Q: Let's start with the surface being covered. The target is an M24 family metallopeptidase from Pseudoalteromonas, possibly a single domain of it, and the binder is a nanobody. Both are numbered sequentially along the chains given here.
Target sequence: MLLFGTRSALPHGKPSDVQLREGDFMLVDFGAVVNGYRSDMTRTYVFKTPTKEQQHMFDTVLKAHTAALSEVCSGTECATVNDAAANIIDAGGYQKYSGKGIGHGLGLFLHEAPFITTKNNTRLNTGNVITIEPGIYIPEIGGVRIEDDILITRDGYERLTFAPKKFILE
Starting nanobody: QVQLVESGGGLVQAGGSLRLSCAASGFTVSSRSMYWYRQAPGKEREWVAAIYRRDGTTEYADSVKGRFTISRDNAKNTVYLQMNSLKPEDTAVYYCYVSYGSKYWGQGTQVTVSA

Co-folded model of the target and the binder:
Amino acid sequence: MLLFGTRSALPHGKPSDVQLREGDFMLVDFGAVVNGYRSDMTRTYVFKTPTKEQQHMFDTVLKAHTAALSEVCSGTECATVNDAAANIIDAGGYQKYSGKGIGHGLGLFLHEAPFITTKNNTRLNTGNVITIEPGIYIPEIGGVRIEDDILITRDGYERLTFAPKKFILE
Amino acid sequence: QVQLVESGGGLVQAGGSLRLSCAASGFTVSSRSMYWYRQAPGKEREWVAAIYRRDGTTEYADSVKGRFTISRDNAKNTVYLQMNSLKPEDTAVYYCYVSYGSKYWGQGTQVTVSA
Repeated sequence: MLLFGTRSALPHGKPSDVQLREGDFMLVDFGAVVNGYRSDMTRTYVFKTPTKEQQHMFDTVLKAHTAALSEVCSGTECATVNDAAANIIDAGGYQKYSGKGIGHGLGLFLHEAPFITTKNNTRLNTGNVITIEPGIYIPEIGGVRIEDDILITRDGYERLTFAPKKFILE
Repeated sequence: QVQLVESGGGLVQAGGSLRLSCAASGFTVSSRSMYWYRQAPGKEREWVAAIYRRDGTTEYADSVKGRFTISRDNAKNTVYLQMNSLKPEDTAVYYCYVSYGSKYWGQGTQVTVSA
């Protein structure tokens, strides 16, 4: 999935005939199945020069993503992981523009338990594969999402997705 | 029982410094990411700083970066916020926060920066 400009604010938007212009957000969302495992990765870029607001949106999402990963290990409650990201998004001034959760399990289905939400007190287990995908979506400006797939380990996680988190495309 | 107790707030003139402390009990401060938030009168609570469990790195809100430093002392089980070059805009109640099965906030400590 590839979305430009204000259409990048659509969490699951469909492609359109809108053309890329300097300063547009570019949201790229990949999925693959390899040997029965599903993967899901999102990166967000800006074409050439971001506005200050676009830069703030991206920096906020990146900080939220980092904070969520900092809480992950076997035994961590899903709500703890969600709230680490959500608190940063809220503090950035974007509470009204984020989703209800920041991730979910991966397995036979693209979206399955555990769901990473503030109300889910279920604990992560070693061997779970989940996404961490905080996002900010503002209809008039566009959206940012950064998503990685991770494997839960006893003392942390192993990242399964490796695309750079570069913001600016020339 | 998890408890967070903030101290070190007070009245200071613009350009001055304060160090806030967050004494923790019921868990080891190095075992969790620890956060400072603040809430100014009539405004929403905002995140200020974090020190992350996994890699020990720190992160700051843009409004305080370069002026504030979060740190921890594992022997005293305490997290600090060193605040330098204070501005009137920094006036707020400052809260320490941790997620440890539940969300835990301290009672807060008032910081007032006069012009």
Which part of the target does the nanobody sit on?

A: It covers a mostly helical patch, running from K63 through T66, A67, S70 and E71 to T80, D83, A84, N87, I88 and A91, edged by loops that hold V72, C73, E77 and D155. The patch mixes small, greasy and acidic residues. On the nanobody, CDR1 offers S33 and Y35, which hydrogen-bond to the target's S70 and E71. In CDR2, Y52 packs against T66, A67 and S70, while the side chains of R53 and R54 hydrogen-bond to the backbone of V72 and D155. In CDR3, S99 meets T80 and K103 pairs with D83. Framework residues Y37 and W47 cover N87, K63, I88 and A91. None of this was measured: the structures and every binding effect discussed here are computed predictions.

Q: Take Y100, in CDR3. Would the Y100N mutant be preferred over the starting design for engaging the target?

A: No; neither is predicted to bind better, so the starting design stays the best design so far. Y100 has no lasting contact with the target, which may be why swapping its large ring for a small polar group changes little. The placement of N100 is uncertain.

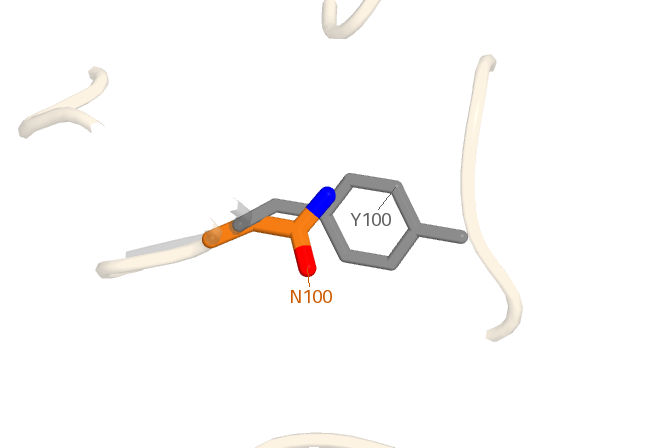
Y100N, with the old side chain in gray and the new one in orange; no target residue is close enough to be drawn in blue. Here and below, any dashes link polar atoms that lie close in one sampled model; the discussion ignores those that don't recur across predictions.

Q: Now two arginines, R32 in CDR1 and R53 in CDR2. For binding to the target, is R32K/R53V an upgrade or a downgrade?

A: A downgrade, by prediction, and it is not kept. R32 only grazes the target's E71, but R53 hydrogen-bonds to the backbone of V72. Valine's side chain cannot form such a bond, a plausible cause of the loss, though the two mutations are not separated. The mutant's own contacts are too uncertain to read.

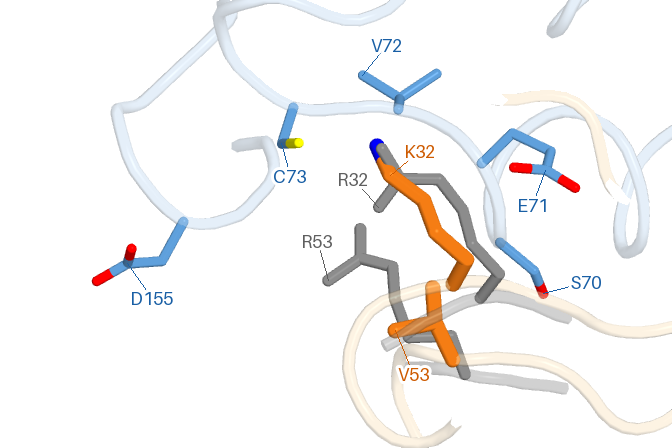
R32K/R53V beside the target's S70, E71, V72, C73 and D155.

Q: Assuming the Y52S/R53D mutant were built, with both changes in CDR2, would it beat the best design so far?

A: Probably not; it is predicted to fall short, and the starting design remains the reference. Y52 lays its ring against T66, A67 and S70, and R53 holds the V72 backbone. Serine has no ring to pack, and aspartate brings a negative charge to a surface that already has E71 and D155. Either could hurt; the pair cannot say which, and the new pose is unreliable.

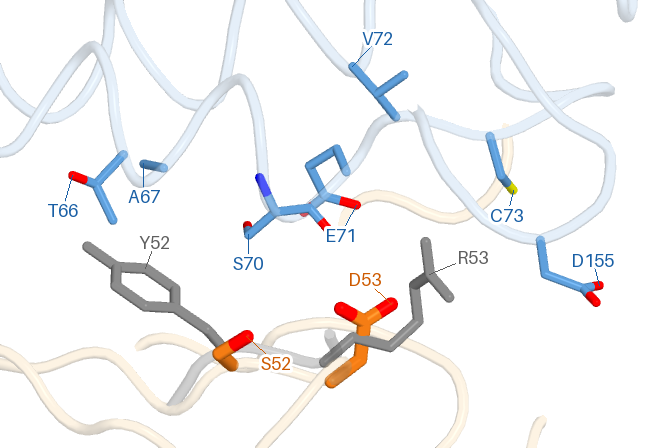
Y52S/R53D, laid onto the earlier design's pose, near the target's T66, A67, S70, E71, V72, C73 and D155.

Q: Next door in CDR2 is R54. Would the R54K mutant be preferred over the best design so far?

A: No; the prediction has them about even, and R54 stays. Its side chain hydrogen-bonds to the backbone of D155. Lysine keeps the positive charge, which may be why little is lost, although its exact contacts are not resolved.

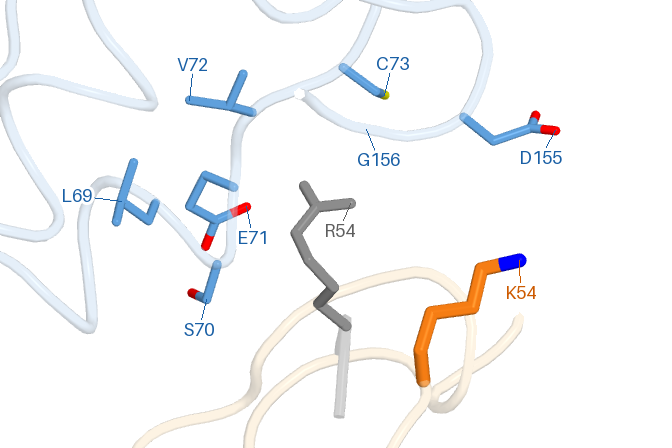
R54K, laid onto the earlier design's pose, near the target's S70, E71, D155 and G156.

Q: And Y52F/R53L, again in CDR2: an upgrade or a downgrade?

A: A downgrade, as modelled, so it is dropped. Phenylalanine keeps the ring that Y52 packs on T66, A67 and S70, losing only the hydroxyl. Leucine, however, cannot replace R53's hydrogen bond to the V72 backbone. That makes R53L the likelier culprit, but this is a suspicion: the mutations come together, and the mutant's pose is not dependable.

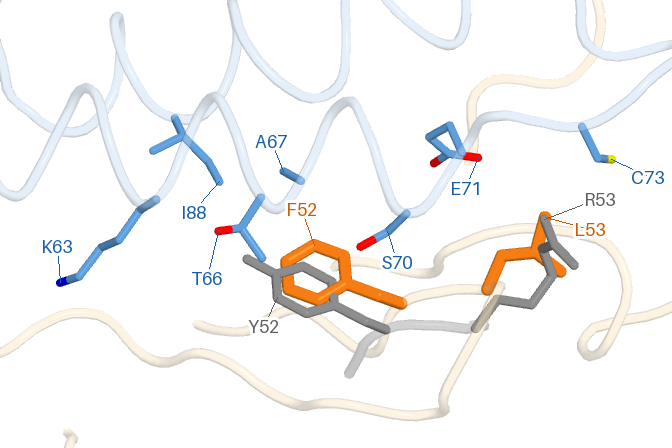
Y52F/R53L beside the target's T66, A67, S70, E71 and C73.

Q: Suppose the Y35P mutant were built, changing CDR1. Would it beat the best design so far?

A: Probably not; it is expected to bind worse, and Y35 is retained. Y35 hydrogen-bonds to the target's E71. Proline has neither the hydroxyl nor the aromatic ring, so losing that bond is a reasonable explanation. No trustworthy contacts are available for P35.

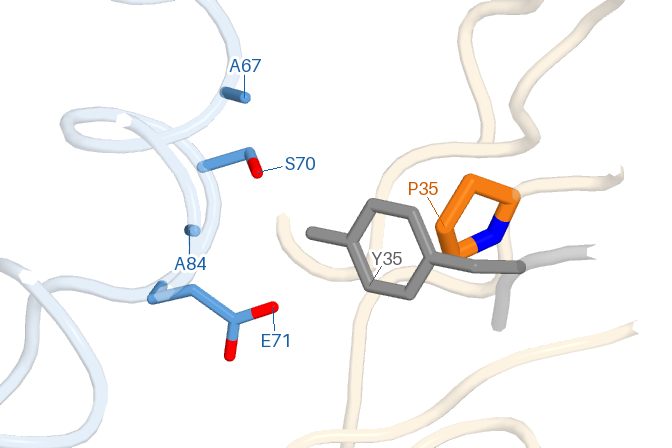
Y35P beside the target's A67, S70, E71 and A84.

Q: Two CDR3 positions next. Would the Y97M/G101A mutant be preferred for engaging the target?

A: No, the best design so far is predicted to bind better and carries on unchanged. Y97 lightly touches N87, and G101 lightly touches E77. The pair swaps an aromatic ring for a flexible chain and adds a methyl group to a glycine. With contacts this slight and no clear pose for the mutant, the reason stays open.

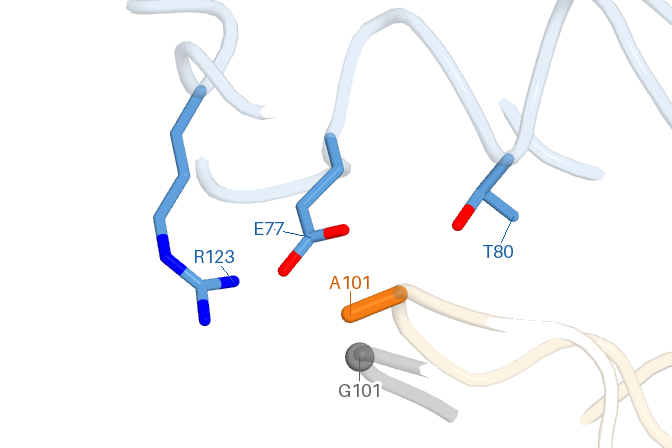
G101A, from the Y97M/G101A mutant, laid onto the earlier design's pose near the target's E77, T80 and R123.

Q: What about G101 alone? Is G101S an upgrade or a downgrade?

A: A downgrade, again a prediction, and G101 stays. The glycine makes only a light contact with E77, so there is no strong interaction to lose. Perhaps there is little room for even a small side chain, but the model does not place S101 firmly enough to show it.

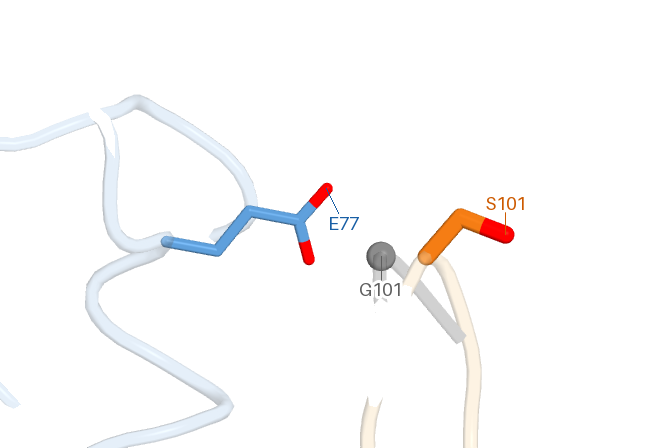
G101S beside the target's E77.

Q: K103, near the end of CDR3, forms a salt bridge with the target's D83. If the K103S mutant were built, would it beat the best design so far?

A: Most likely, yes, and by a large predicted margin; K103S is carried forward. That is surprising locally, because S103 merely brushes D83 and the salt bridge is gone. S99 also loses its hydrogen bond to T80. Elsewhere, though, R32 gains a salt bridge with E77, Y35 packs on A67, and Y37 packs on A91. A better overall fit may outweigh the lost charge pair.

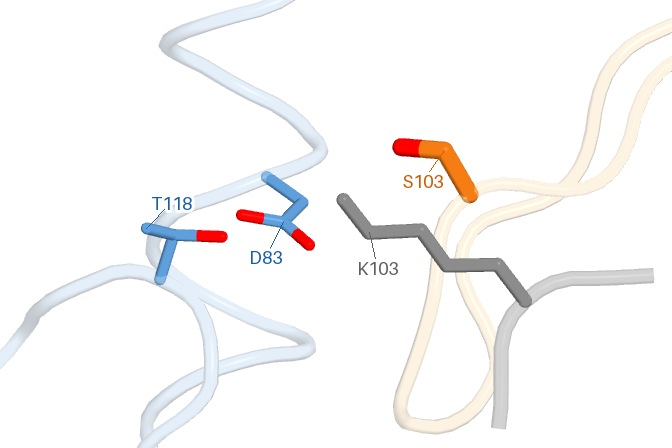
K103S beside the target's D83 and T118.

Q: With S103 in place, would the S33G/R53K mutant, altering CDR1 and CDR2, be preferred over the best design so far?

A: No, it is predicted to bind far worse, and the S103 design stands. There, S33 hydrogen-bonds to S70 and, through its backbone, to E71. R53 reaches the backbone of S70 and V72 and packs on C73. Glycine removes serine's hydroxyl, while lysine keeps the charge but not arginine's broad, flat end. Either loss could matter; they are not tested apart, and the new contacts are unclear.

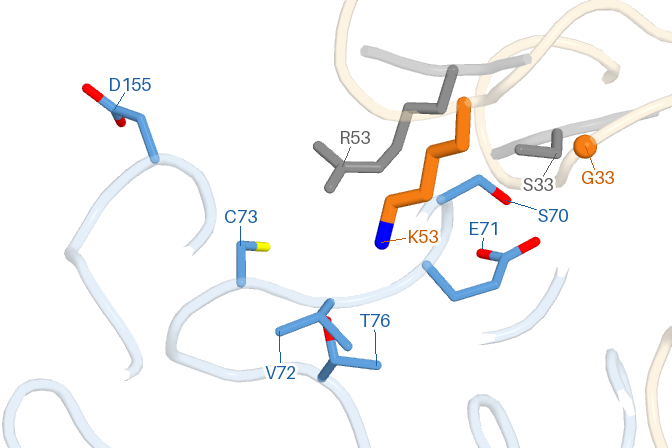
S33G/R53K beside the target's S70, E71, V72, C73 and D155.

Q: Is Y97H, in CDR3, an upgrade or a downgrade?

A: A downgrade, and a large one in the predictions, so Y97 stays. Y97 packs on N87 and hydrogen-bonds to the backbone of D83. H97 still packs on N87 and bonds to it, but loses the D83 link. Its smaller, more polar ring may simply suit this spot less. R32 also ends up near R123, a like charge, and S99 no longer packs on A84.

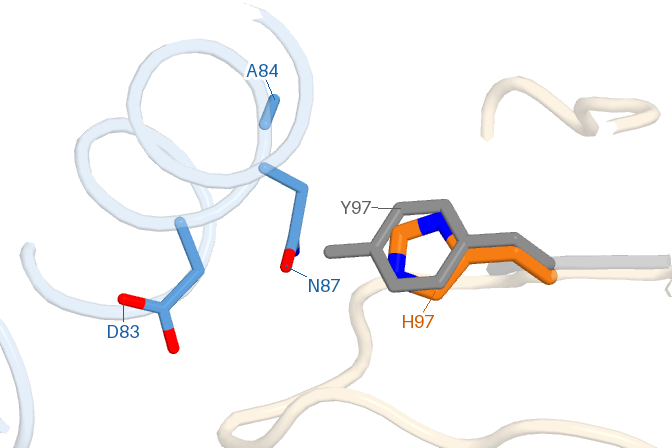
Y97H beside the target's D83, A84 and N87.

Q: Y100N again, but now alongside S103. Assuming it were built, would it beat the best design so far?

A: Most likely, yes; it is predicted to bind better, and N100 is carried forward. Both Y100 and N100 only skim T80, so position 100 itself explains little. What changes is that R32 now packs on T80, which may contribute. The same mutation was neutral in the starting design, so its value seems to depend on its surroundings.

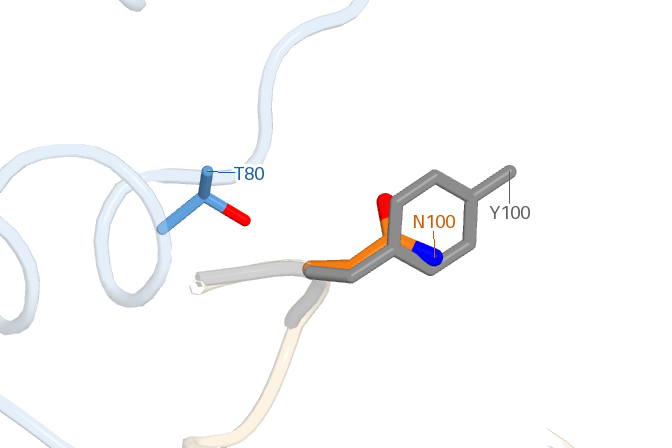
Y100N, made alongside S103, beside the target's T80.

Q: Would the Y97F/S102R mutant, both changes in CDR3, be preferred over the best design so far?

A: Yes, it is predicted to bind better, and both mutations are kept. F97 gives up Y97's hydrogen bonds to N87 and the D83 backbone but still packs on N87. R102, like S102, just touches D83. Perhaps a greasier ring suits position 97, or a positive charge near D83 helps; the pair does not reveal which.

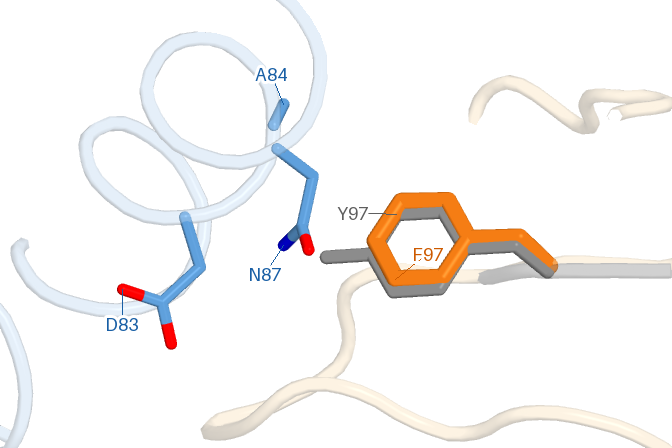
Y97F, from the Y97F/S102R mutant, beside the target's D83, A84 and N87.

Q: Back to CDR2. Is R54N an upgrade or a downgrade?

A: A downgrade, predicted to be severe, so R54 remains. R54 makes light contact with D155, G156 and Y157; N54 touches S70 and Y157 instead. Asparagine is shorter and uncharged, so the loss of a positive charge near D155 is a likely factor. R32 also loses its salt bridge with E77 and its packing on T80, and S99 loses its bond to the T80 backbone.

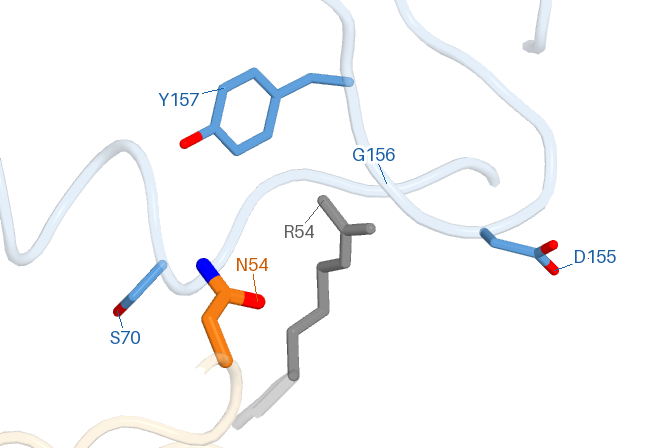
R54N beside the target's S70, D155, G156 and Y157.

Q: If R54N came with T57A, also in CDR2, would that mutant beat the best design so far?

A: Probably not; it too is predicted to fall far short, and neither mutation is adopted. Residue 57 has no stable contact before or after, so the simplest reading is that R54N still does the damage. R32 again loses E77 and T80, and S33 loses its backbone bond to E71. W47 gains packing on A91, evidently not enough to compensate.

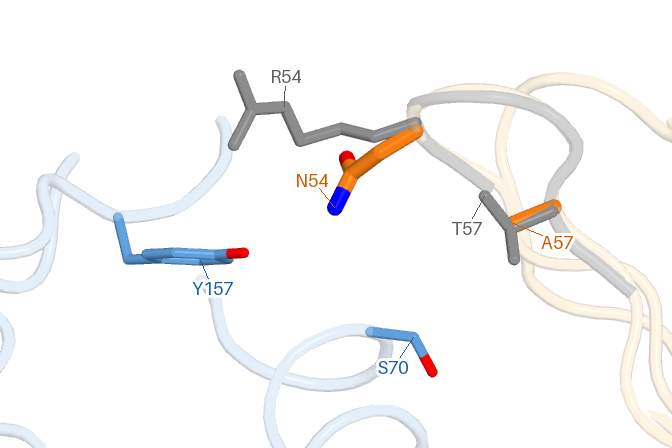
R54N/T57A beside the target's S70 and Y157, with the old binder laid onto the new pose.

Q: Would R54K/G101Q, spanning CDR2 and CDR3, be preferred over the best design so far?

A: No, the best design so far is predicted to bind far better and is unchanged. R54K alone was about neutral in the starting design, which points suspicion at G101Q without proving it. G101 now hydrogen-bonds to T80 through its backbone, and glutamine's bulk may disturb that. The mutant's pose is too uncertain to check.

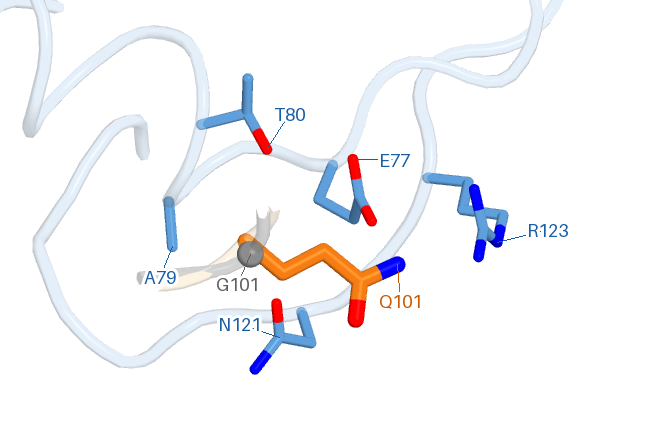
G101Q, from the R54K/G101Q mutant, laid onto the earlier design's pose near the target's E77, A79, T80, N121 and R123.

Q: And S99Y, in CDR3: an upgrade or a downgrade?

A: A downgrade, and a steep one by prediction, so S99 is kept. This small side chain hydrogen-bonds to the T80 backbone and packs against T80, D83 and A84. Tyrosine is much larger and probably crowds that close contact, though its position is not reliably modelled.

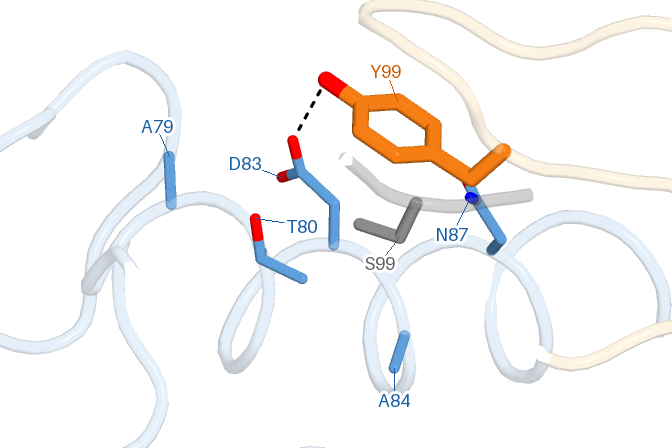
S99Y beside the target's T80, D83, A84 and N87.

Q: Which design comes out on top, then?

A: The one carrying Y97F, Y100N, S102R and K103S, predicted to bind far better than the start. In its modelled interface, S103 hydrogen-bonds to N87.
Final design: QVQLVESGGGLVQAGGSLRLSCAASGFTVSSRSMYWYRQAPGKEREWVAAIYRRDGTTEYADSVKGRFTISRDNAKNTVYLQMNSLKPEDTAVYYCFVSNGRSYWGQGTQVTVSA

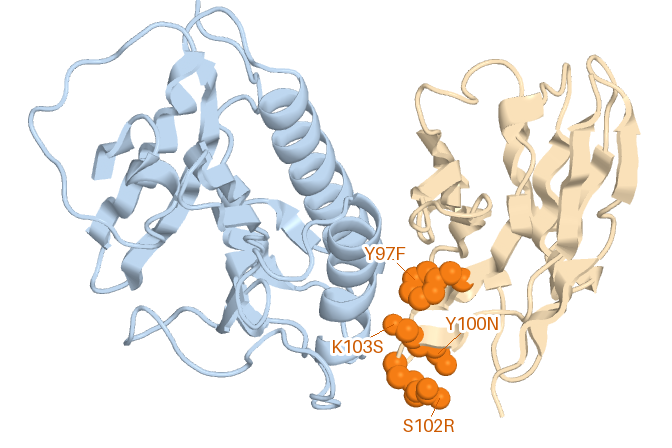
The whole final complex, with the target in pale blue, the nanobody in pale orange and the side chains that differ from the start as orange spheres.

Q: What does this target want from a binder?

A: The predictions favor a positive charge at 54, near D155: lysine roughly matches arginine in the starting design, while asparagine fails badly. They favor small residues where CDR3 meets the helix: serine at 99, and glycine at 101, where serine alone is worse. Position 97 seems to want a greasy aromatic ring over N87; histidine does poorly, though phenylalanine was tried only with S102R. Tyrosine at 35 is worth keeping for E71 and A67, at least over proline. Arginine at 53 looks important for the S70 and V72 backbone, since all four replacements lose, but each came with a second mutation. The same doubt covers Y52's packing and S33's bonds. R32 appears useful against E77 and T80, while Y37 and W47 supply packing that was never tested by mutation. Avoid bulk at 99 and 101, and avoid trading away the charge at 54. Finally, don't assume that a salt bridge is worth keeping: replacing K103 with serine brings a large predicted gain, despite giving up its pairing with D83.